The target is a histidine kinase from Pseudomonas, possibly a single domain of it, with the sequence: MTSQRQDLSQQWLALLNDERALLLHAGQHHKKLVDEANALHRAQIINQAELGDLLEQADGALAYAVEALLDEGYGE

The starting binder is a nanobody (VHH) of 116 residues: QVQLQESGGGLVQAGGSLRLSCAASGNTSSIFYMGWYRQAPGKEREFVAGIHDTITRYADSVKGRFTISRDNAKNTVYLQMNSLKPEDTAVYYCAALDDDLGKGYWGQGTQVTVSS

This is the structural model for those sequences.
């Protein structure tokens, strides 16, 4: 139980920290982060407070991506 | 290709209100984020408010005074600005991000001037 929780939490964090995927399709990646955090809560792997924390982190990732994409310039 | 058209700027007395609009046109089906940014003379552009789906975010300086909203049927985002202060004086820019192209778009800006 504790090992499963740690493993699933690490997988979610790995998804959160996947900067390449986030910047490639930020909206879709954010939706995936939210959907998977909610799935952990529905499966009772995390509680409501922990879900709130994960959702805040997902929103932070989106804010980072928005800043990066808007400031990237168009020099490609 | 997305075009953003801002409107609603102008001159207003401190304590007053304005409502900005930003209409997106063109290939808008994959726009996932719209937001408002502002730049005062001699300062860097700063974030004001943003919306993605139903999630809104605000700069601390405008929380409780400004409200962002979106009409998906019209591809339009609004910024309701209440309790305006002289320090809110700036050019306000609309921005949008396209998820499929990974590309950002900016409007040309609309001037908001708040006088004492």
């Amino acid at each position: 139980m504790t090992s499963q929780r740690q493993d699933l939490s690490q997988q979610w964090l790995a998804l959160l920290n996947d900067e390449r995927a986030l910047l490639l399709h930020a909206g879709q990646h954010h939706k995936k982060l939210v959907d998977e955090a909610n799935a952990l809560h529905r499966a009772q792997i995390i509680n409501q407070a922990e879900l709130g924390d994960l959702l805040e982190q997902a929103d932070g990732a989106l804010a980072y991506a928005v800043e990066a994409l808007l400031d990237e310039g168009y020099g490609e | 290709q997305v075009q953003l058209q801002e409107s609603g700027g102008g001159l207003v007395q401190a304590g007053g209100s304005l409502r900005l609009s930003c209409a997106a046109s063109g290939n808008t089906s994959s726009i996932f984020y719209m937001g408002w940014y502002r730049q005062a003379p001699g300062k860097e552009r700063e974030f004001v408010a943003g919306i993605h789906d139903t999630i809104t975010r605000y700069a601390d300086s405008v929380k409780g005074r400004f409200t962002i909203s979106r009409d998906n049927a019209k591809n339009t985002v609004y910024l309701q600005m209440n309790s305006l202060k002289p320090e809110d004086t700036a050019v306000y820019y609309c921005a949008a991000l396209d998820d499929d192209l990974g590309k950002g778009y900016w409007g040309q800006g609309t001037q908001v001037t708040v006088s004492s």

Residues are numbered sequentially along each chain, not by an antibody scheme. The site is largely helical. One stretch of the target, from His25 to His30, lies against the binder's Phe32 (CDR1), His52 (CDR2) and Asp99 (CDR3). Another presents Asp59 and a hydrophobic surface made of Leu62, Val66, Leu69 and Leu70, which the binder covers with its three CDRs and with framework residues Tyr37 and Trp106.

All structures and effects on binding described here come from prediction, not from laboratory tests. In each round, a script makes one or more replacements in the parent sequence, meaning the best design so far.

## Round 1: Leu97

The Leu97 to Tyr variant, set against the starting sequence, is predicted to be a weaker binder. In the parent, this CDR3 leucine rests against the target's Val66, Leu69 and Leu70, whereas the variant cannot be placed with confidence. A longer, rigid ring ending in a hydroxyl may fit poorly on this aliphatic patch. Leu97 stays.

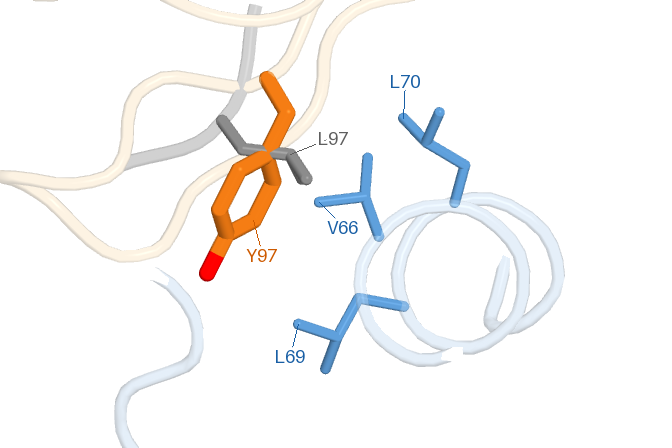
Leu97 to Tyr, with the old side chain in gray, the new one in orange and the target's Val66, Leu69 and Leu70 in blue. Only one of the repeated predictions is pictured each time, with dashes for its possible hydrogen bonds; the text counts only contacts that most of the models share.

## Round 2: Tyr33

Replacing Tyr33 with Trp likely makes the nanobody a tighter binder. The CDR1 tyrosine contacts the target's Val66, and tryptophan extends that contact to Leu70, plausibly because its broader ring covers more hydrophobic surface. Elsewhere, the binder's Tyr37 gains a hydrogen bond and packing with the target's Glu67, and the binder's Arg45 meets the target's Tyr74. Trp33 enters the parent sequence.

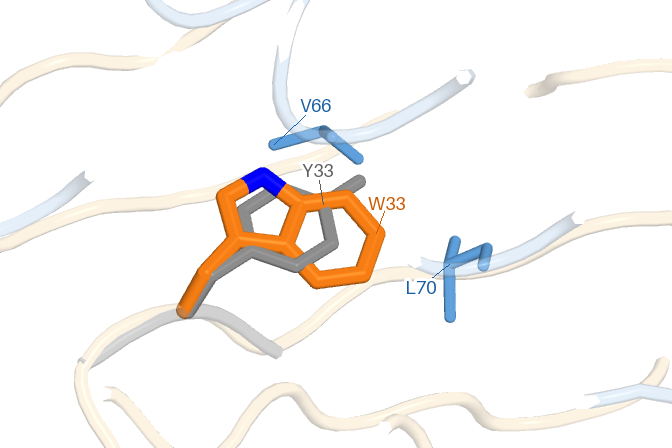
Tyr33 to Trp, beside the target's Val66 and Leu70.

## Round 3: Ile55, Arg57, Asp99 and Asp100

If Ile55 to Leu, Arg57 to Pro, Asp99 to Ser and Asp100 to Glu are introduced together, the predicted result is a severe impairment of binding. In the parent, Ile55 and Asp100 only graze the target, while Arg57 lies against its Ala63. Asp99 does more, hydrogen bonding to the backbone of the target's Ala26, Gly27 and Gln28 and, through its own backbone, to His25. The variant has no reliable pose, and no single replacement can be blamed. The parent is kept.

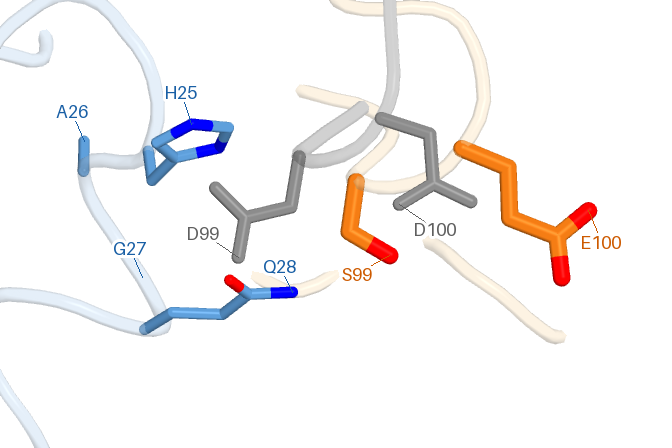
Asp99 to Ser and Asp100 to Glu, with the target's His25, Ala26, Gly27 and Gln28.

## Round 4: Phe32, Arg57, Ala95 and Gly104

A binder carrying Phe32 to Pro, Arg57 to Gly, Ala95 to Val and Gly104 to Glu falls far short of the parent in predicted binding. The parent's Phe32 covers the target's Ala26, Gly27 and Leu62, and Arg57 meets Ala63. Ala95 and, marginally, Gly104 touch the target's Leu70. No dependable complex emerges for the variant. Altered backbone flexibility or crowding near that leucine could contribute, but the effects cannot be separated. None of these replacements is retained.

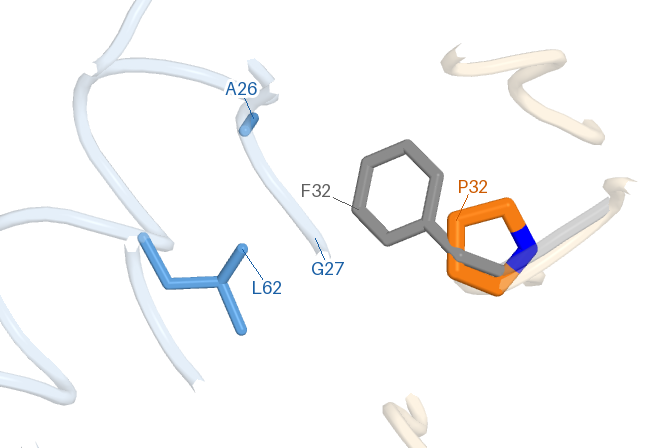
Phe32 to Pro, with the variant laid onto the parent's pose near the target's Ala26, Gly27 and Leu62.

## Round 5: Trp33, His52, Arg57 and Asp99

Edited by Trp33 to Met, His52 to Met, Arg57 to Phe and Asp99 to Ser, the nanobody is expected to bind much less strongly. The set removes the ring lying on the target's Val66 and Leu70, the histidine bonded to its His30, the arginine at its Ala63 and the carboxylate facing its backbone around Gly27. With so much changed and the pose unresolved, the loss cannot be apportioned. The parent stands.

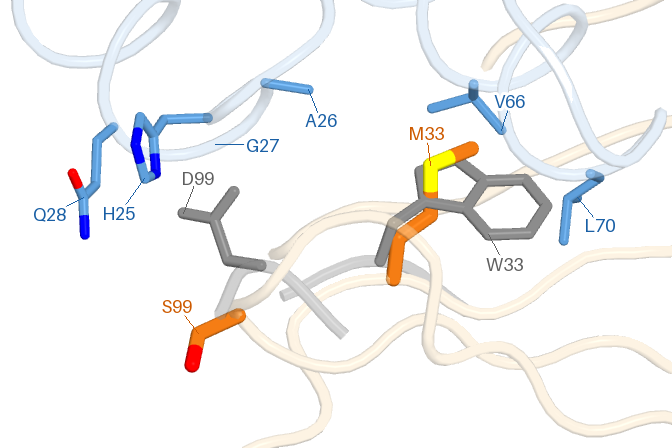
Asp99 to Ser and Trp33 to Met, with the target's His25 to Gln28, Val66 and Leu70.

## Round 6: His52

If His52 is replaced with Thr, binding is probably improved. This CDR2 histidine hydrogen bonds to the target's His30 and sits against both His30 and Leu62, whereas threonine keeps only a faint contact with Leu62. The contacts therefore do not explain the gain, although a compact, branched residue may be easier to accommodate here. Thr52 is carried forward.

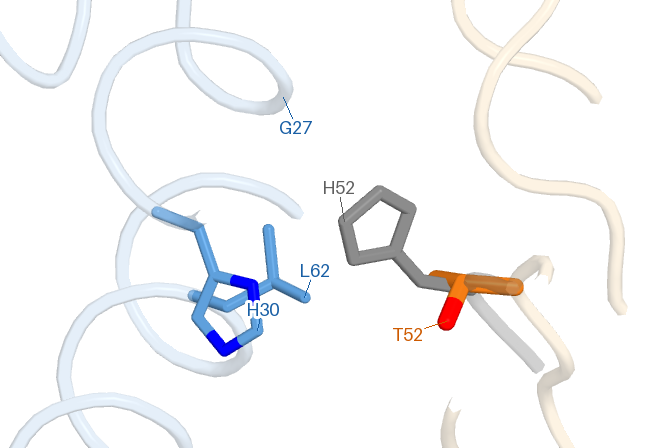
His52 to Thr, near the target's Gly27, His30 and Leu62.

## Round 7: Gly104

The Gly104 to Ser variant is modelled as a weaker binder than the parent. Either residue at this CDR3 position only brushes the target's Leu69, Leu70 and Gly73. The differences lie elsewhere, as the binder's Tyr37, Arg45 and Ala95 lose their packing against the target's Glu67, Tyr74 and Leu70, respectively. In this pose, the added side chain seems to disturb the fit without forming a bond in return. Gly104 stays.

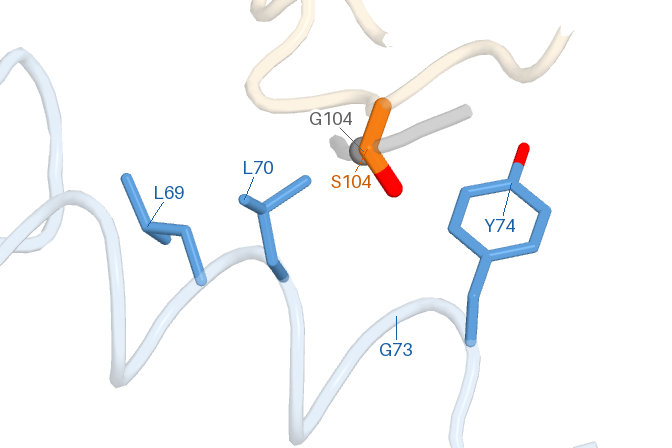
Gly104 to Ser, with the target's Leu69, Leu70, Gly73 and Tyr74.

## Round 8: Ala96

Replacing Ala96 with Thr likely loosens binding. Both residues sit in CDR3 at the margin of the target's Leu70, so the contacts offer no explanation. An effect on the shape of the loop is possible. The parent sequence is unchanged.

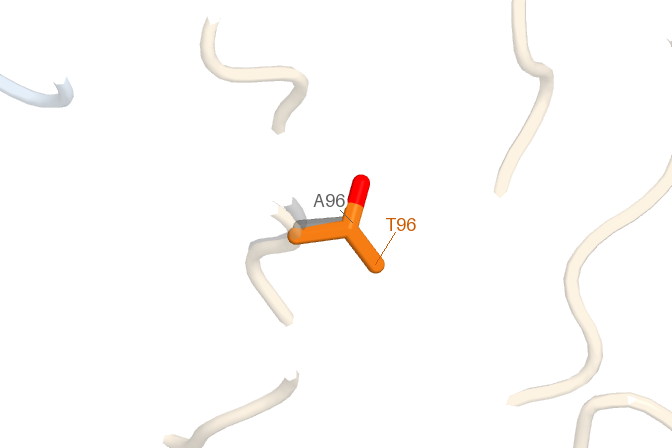
Ala96 to Thr, with no target residue close enough to be drawn.

## Round 9: Gly102

With Gly102 to Phe introduced, the computed verdict is a large impairment of binding. The CDR3 glycine lightly touches the target's Leu24, Leu69 and Glu72, and phenylalanine presses against Leu24 and His25. Meanwhile, the binder's Phe32, Arg45 and Asp99 lose their packing against the target's Leu62, Tyr74 and Gly27, respectively. The bulky ring appears to make its own contacts at the expense of established ones, and it is discarded.

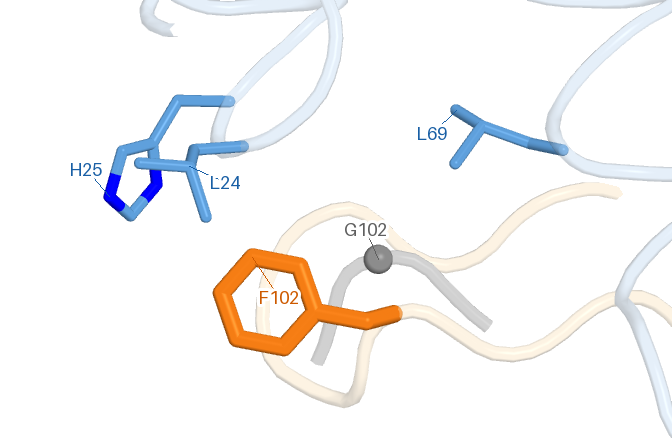
Gly102 to Phe, with the target's Leu24, His25 and Leu69.

## Round 10: Gly102

The binder carrying Gly102 to Ala outperforms the parent in predicted binding. Alanine remains peripheral, skimming the target's Leu23, Leu24 and Leu69 where glycine skims Leu24, Leu69 and Glu72. A methyl group may suit these leucines, or steady the loop, without the disruption seen with phenylalanine. Ala102 joins Trp33 and Thr52 in the parent sequence.

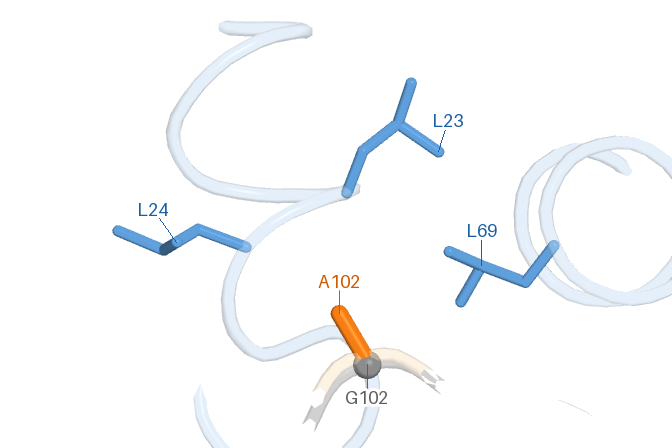
Gly102 to Ala, near the target's Leu23, Leu24 and Leu69.

## Round 11: Ala96

When Ala96 to Thr is made in the parent that now contains Ala102, the nanobody is expected to bind less strongly. As in round 8, the slight contact with the target's Leu70 is the same before and after, leaving the loss unexplained. Ala96 is kept.

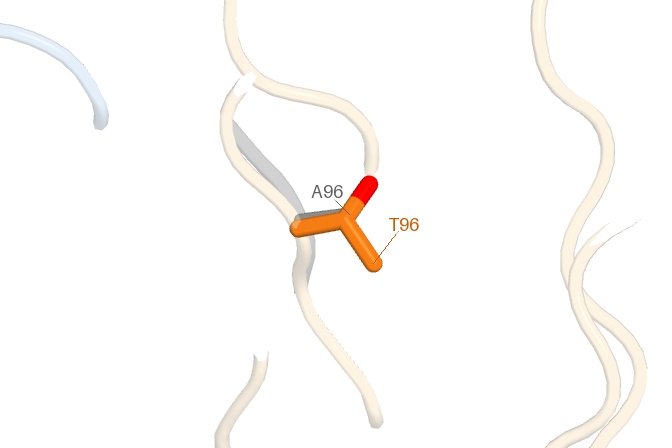
Ala96 to Thr, with no target residue within drawing distance.

## Round 12: Asp99

If Asp99 is replaced with Met, binding is probably severely compromised. Aspartate holds CDR3 to the target's backbone at Ala26, Gly27 and Gln28, while the methionine variant yields no trustworthy pose. A long, nonpolar side chain is a poor partner for exposed backbone groups, which suggests that this site wants a short one able to hydrogen bond. Asp99 remains.

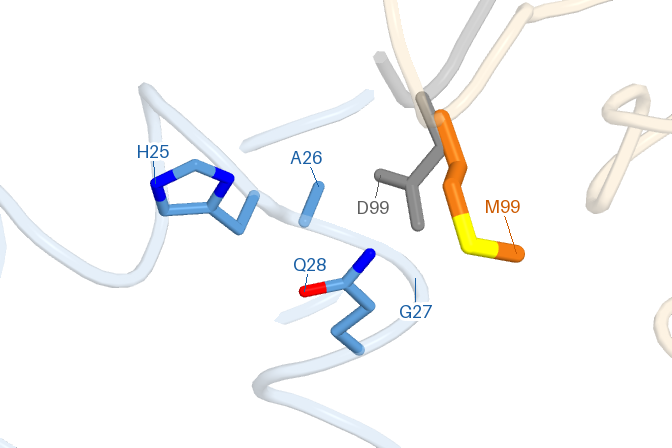
Asp99 to Met, facing the target's His25, Ala26, Gly27 and Gln28.

## Round 13: Asp100

The Asp100 to Arg variant is predicted to be a weaker binder than the parent. This CDR3 aspartate lies at the fringe of the target's His25 and Gln28, and arginine grazes only His25. Such small differences explain little, though reversing the charge could affect the loop or its surroundings. The replacement is dropped.

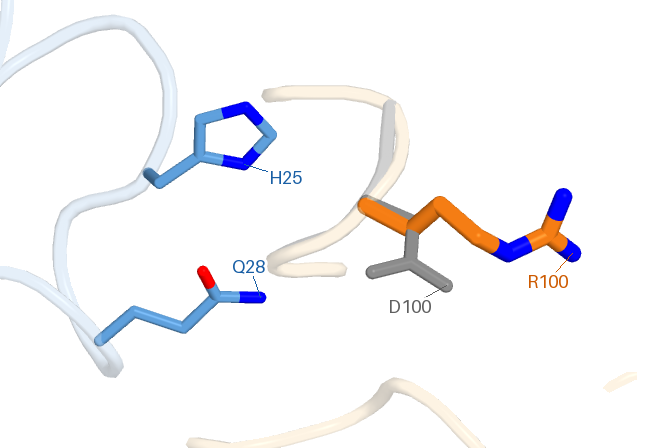
Asp100 to Arg, with the target's His25 and Gln28.

## Round 14: Tyr105

Replacing Tyr105 with Trp likely makes binding neither tighter nor looser. Both rings, at the end of CDR3, scarcely reach the target's Leu70. Unlike at position 33, the larger ring seems to find no further surface to cover. The parent retains Tyr105.

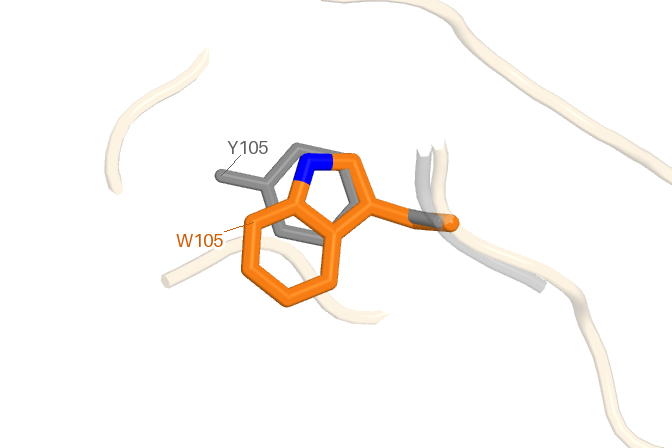
Tyr105 to Trp, with no target residue near enough to be shown.

## Round 15: Thr52

If Thr52 to Asn is introduced, the predicted effect on binding is impairment. Asparagine keeps threonine's faint contact with the target's Leu62 and adds an equally faint one with His30, without restoring the hydrogen bond that histidine made. The contacts do not account for the loss, but threonine's branched shape may matter more than small size alone. Thr52 stays.

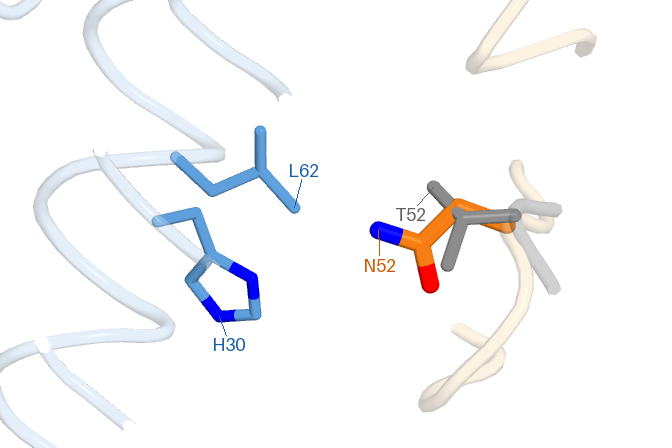
Thr52 to Asn, near the target's His30 and Leu62.

## Round 16: Phe32, Ala96, Asp99 and Gly104

A binder carrying Phe32 to Lys, Ala96 to Thr, Asp99 to Thr and Gly104 to Ser surpasses the parent in predicted binding. The pose shifts. Lys32 keeps phenylalanine's contact with the target's Leu62 but gives up Ala26 and Gly27. Thr99 reduces aspartate's network to packing and a hydrogen bond at the target's Gly27, and Thr96 remains marginal. Ser104, where glycine hardly made contact, hydrogen bonds to the backbone of the target's Tyr74, Gly75 and Glu76.

Elsewhere, the binder's Trp33 spreads onto the target's Ala63 and Glu67, while Arg57 leaves Ala63. The binder's Tyr37 trades its earlier contacts with Glu67 for a hydrogen bond to that residue's backbone. Thr96 and Ser104 were each unfavorable alone, so the gain appears to depend on the combination and its new pose. The whole set passes into the parent sequence.

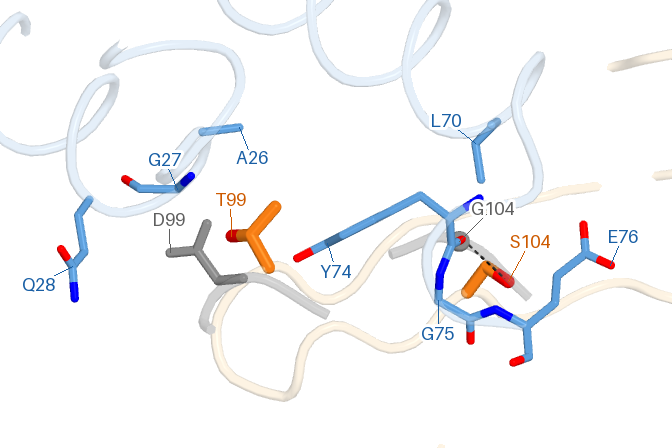
Asp99 to Thr and Gly104 to Ser, with the target's Ala26 to Gln28, Leu70 and Tyr74 to Glu76.

## Round 17: Trp33

Edited by Trp33 to Met, the nanobody is expected to bind less strongly. Methionine preserves the contacts with the target's Ala63, Val66 and Glu67 but no longer reaches Leu70. The binder's Tyr37 also loses its hydrogen bonds to the target's Glu67 and Asp71, and Ser104 its bond to Tyr74. Together with round 2, this suggests that the breadth of the indole ring matters beyond hydrophobicity alone. Trp33 is retained.

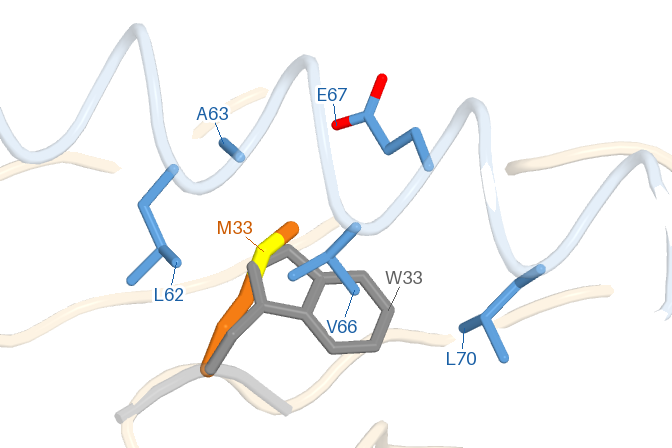
Trp33 to Met, against the target's Leu62, Ala63, Val66, Glu67 and Leu70.

## Round 18: Ser104

If Ser104 is returned to Gly, binding is probably compromised. The hydrogen bonds to the target's Tyr74, Gly75 and Glu76 give way to glancing contacts. The binder's Tyr37 and Thr99 also lose their bonds to the target's backbone, and Leu97 parts from the target's Tyr74. This reversal isolates the serine, which is unfavorable in round 7 but useful here, presumably because the shifted pose gives its hydroxyl partners. Ser104 stays.

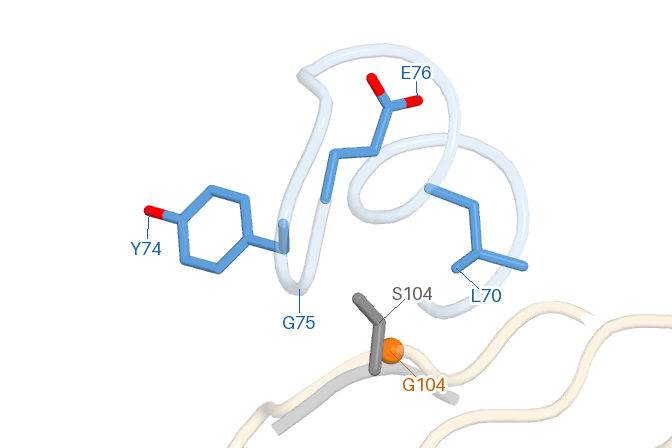
Ser104 to Gly, with the target's Leu70, Tyr74, Gly75 and Glu76.

## Round 19: Lys32, Thr54, Thr96 and Ser104

The variant with Lys32 to Arg, Thr54 to Ser, Thr96 to Ala and Ser104 to Ala is modelled as a far weaker binder than the parent. In the parent, Lys32 meets the target's Leu62, and Thr54 in CDR2 lies against its Glu56 and Asp59, hydrogen bonding to the latter. Thr96 is peripheral, while Ser104 holds the target's loop. The variant's position is too uncertain to interpret. Removing the serine hydroxyl may contribute, given round 18, but the other replacements could matter as well. The parent is kept.

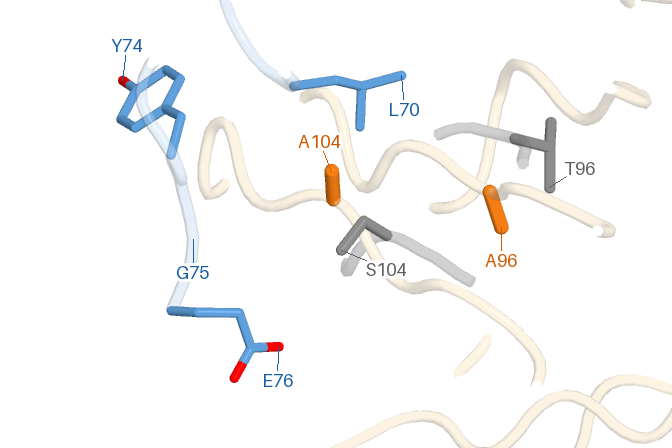
Ser104 to Ala and Thr96 to Ala, with the target's Leu70, Tyr74, Gly75 and Glu76.

## The resulting design and what the target favors

The best design overall is that of round 16, which is predicted to bind far better than the start and has a confidently modelled interface. It carries Lys32, Trp33, Thr52, Thr96, Thr99, Ala102 and Ser104 in the sequence: QVQLQESGGGLVQAGGSLRLSCAASGNTSSIKWMGWYRQAPGKEREFVAGITDTITRYADSVKGRFTISRDNAKNTVYLQMNSLKPEDTAVYYCATLDTDLAKSYWGQGTQVTVSS

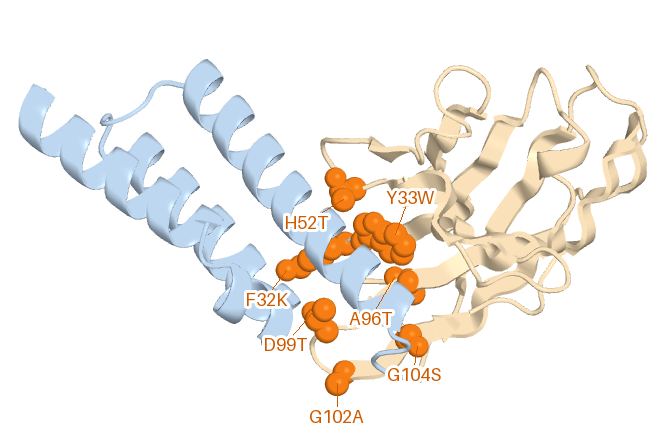
The final complex, with the target in pale blue, the binder in pale orange and the side chains that differ from the start as orange spheres.

At the center of the site, the predictions favor hydrophobic cover for the target's Val66, Leu69 and Leu70. The binder supplies it with tryptophan at 33, preferred over tyrosine and methionine, and leucine at 97, preferred over tyrosine. Its framework Tyr37 and Trp106 add further contact with Leu70.

Around this center, the modelled interface pairs acidic target residues with polar or basic partners. The binder's Thr52, Asp53 and Thr54 hydrogen bond to the target's Asp59, the aspartate doing so through its backbone. The binder's Arg57 and Arg45 form salt bridges with the target's Glu67 and Glu76, respectively. Of these binder positions, only 52 is tested alone, and threonine is favored there over histidine and asparagine.

In CDR3, the predictions favor small side chains at the edges of the site: a short hydrogen-bonding residue at 99 for the target's backbone at Gly27, alanine at 102, and serine at 104 provided the pose brings it to the target's loop from Tyr74 to Glu76. Lys32 and Thr96 are supported only as part of their combination. The predictions advise against methionine at 99, arginine at 100 and a bulky ring at 102, and they show no benefit from enlarging the ring at 105.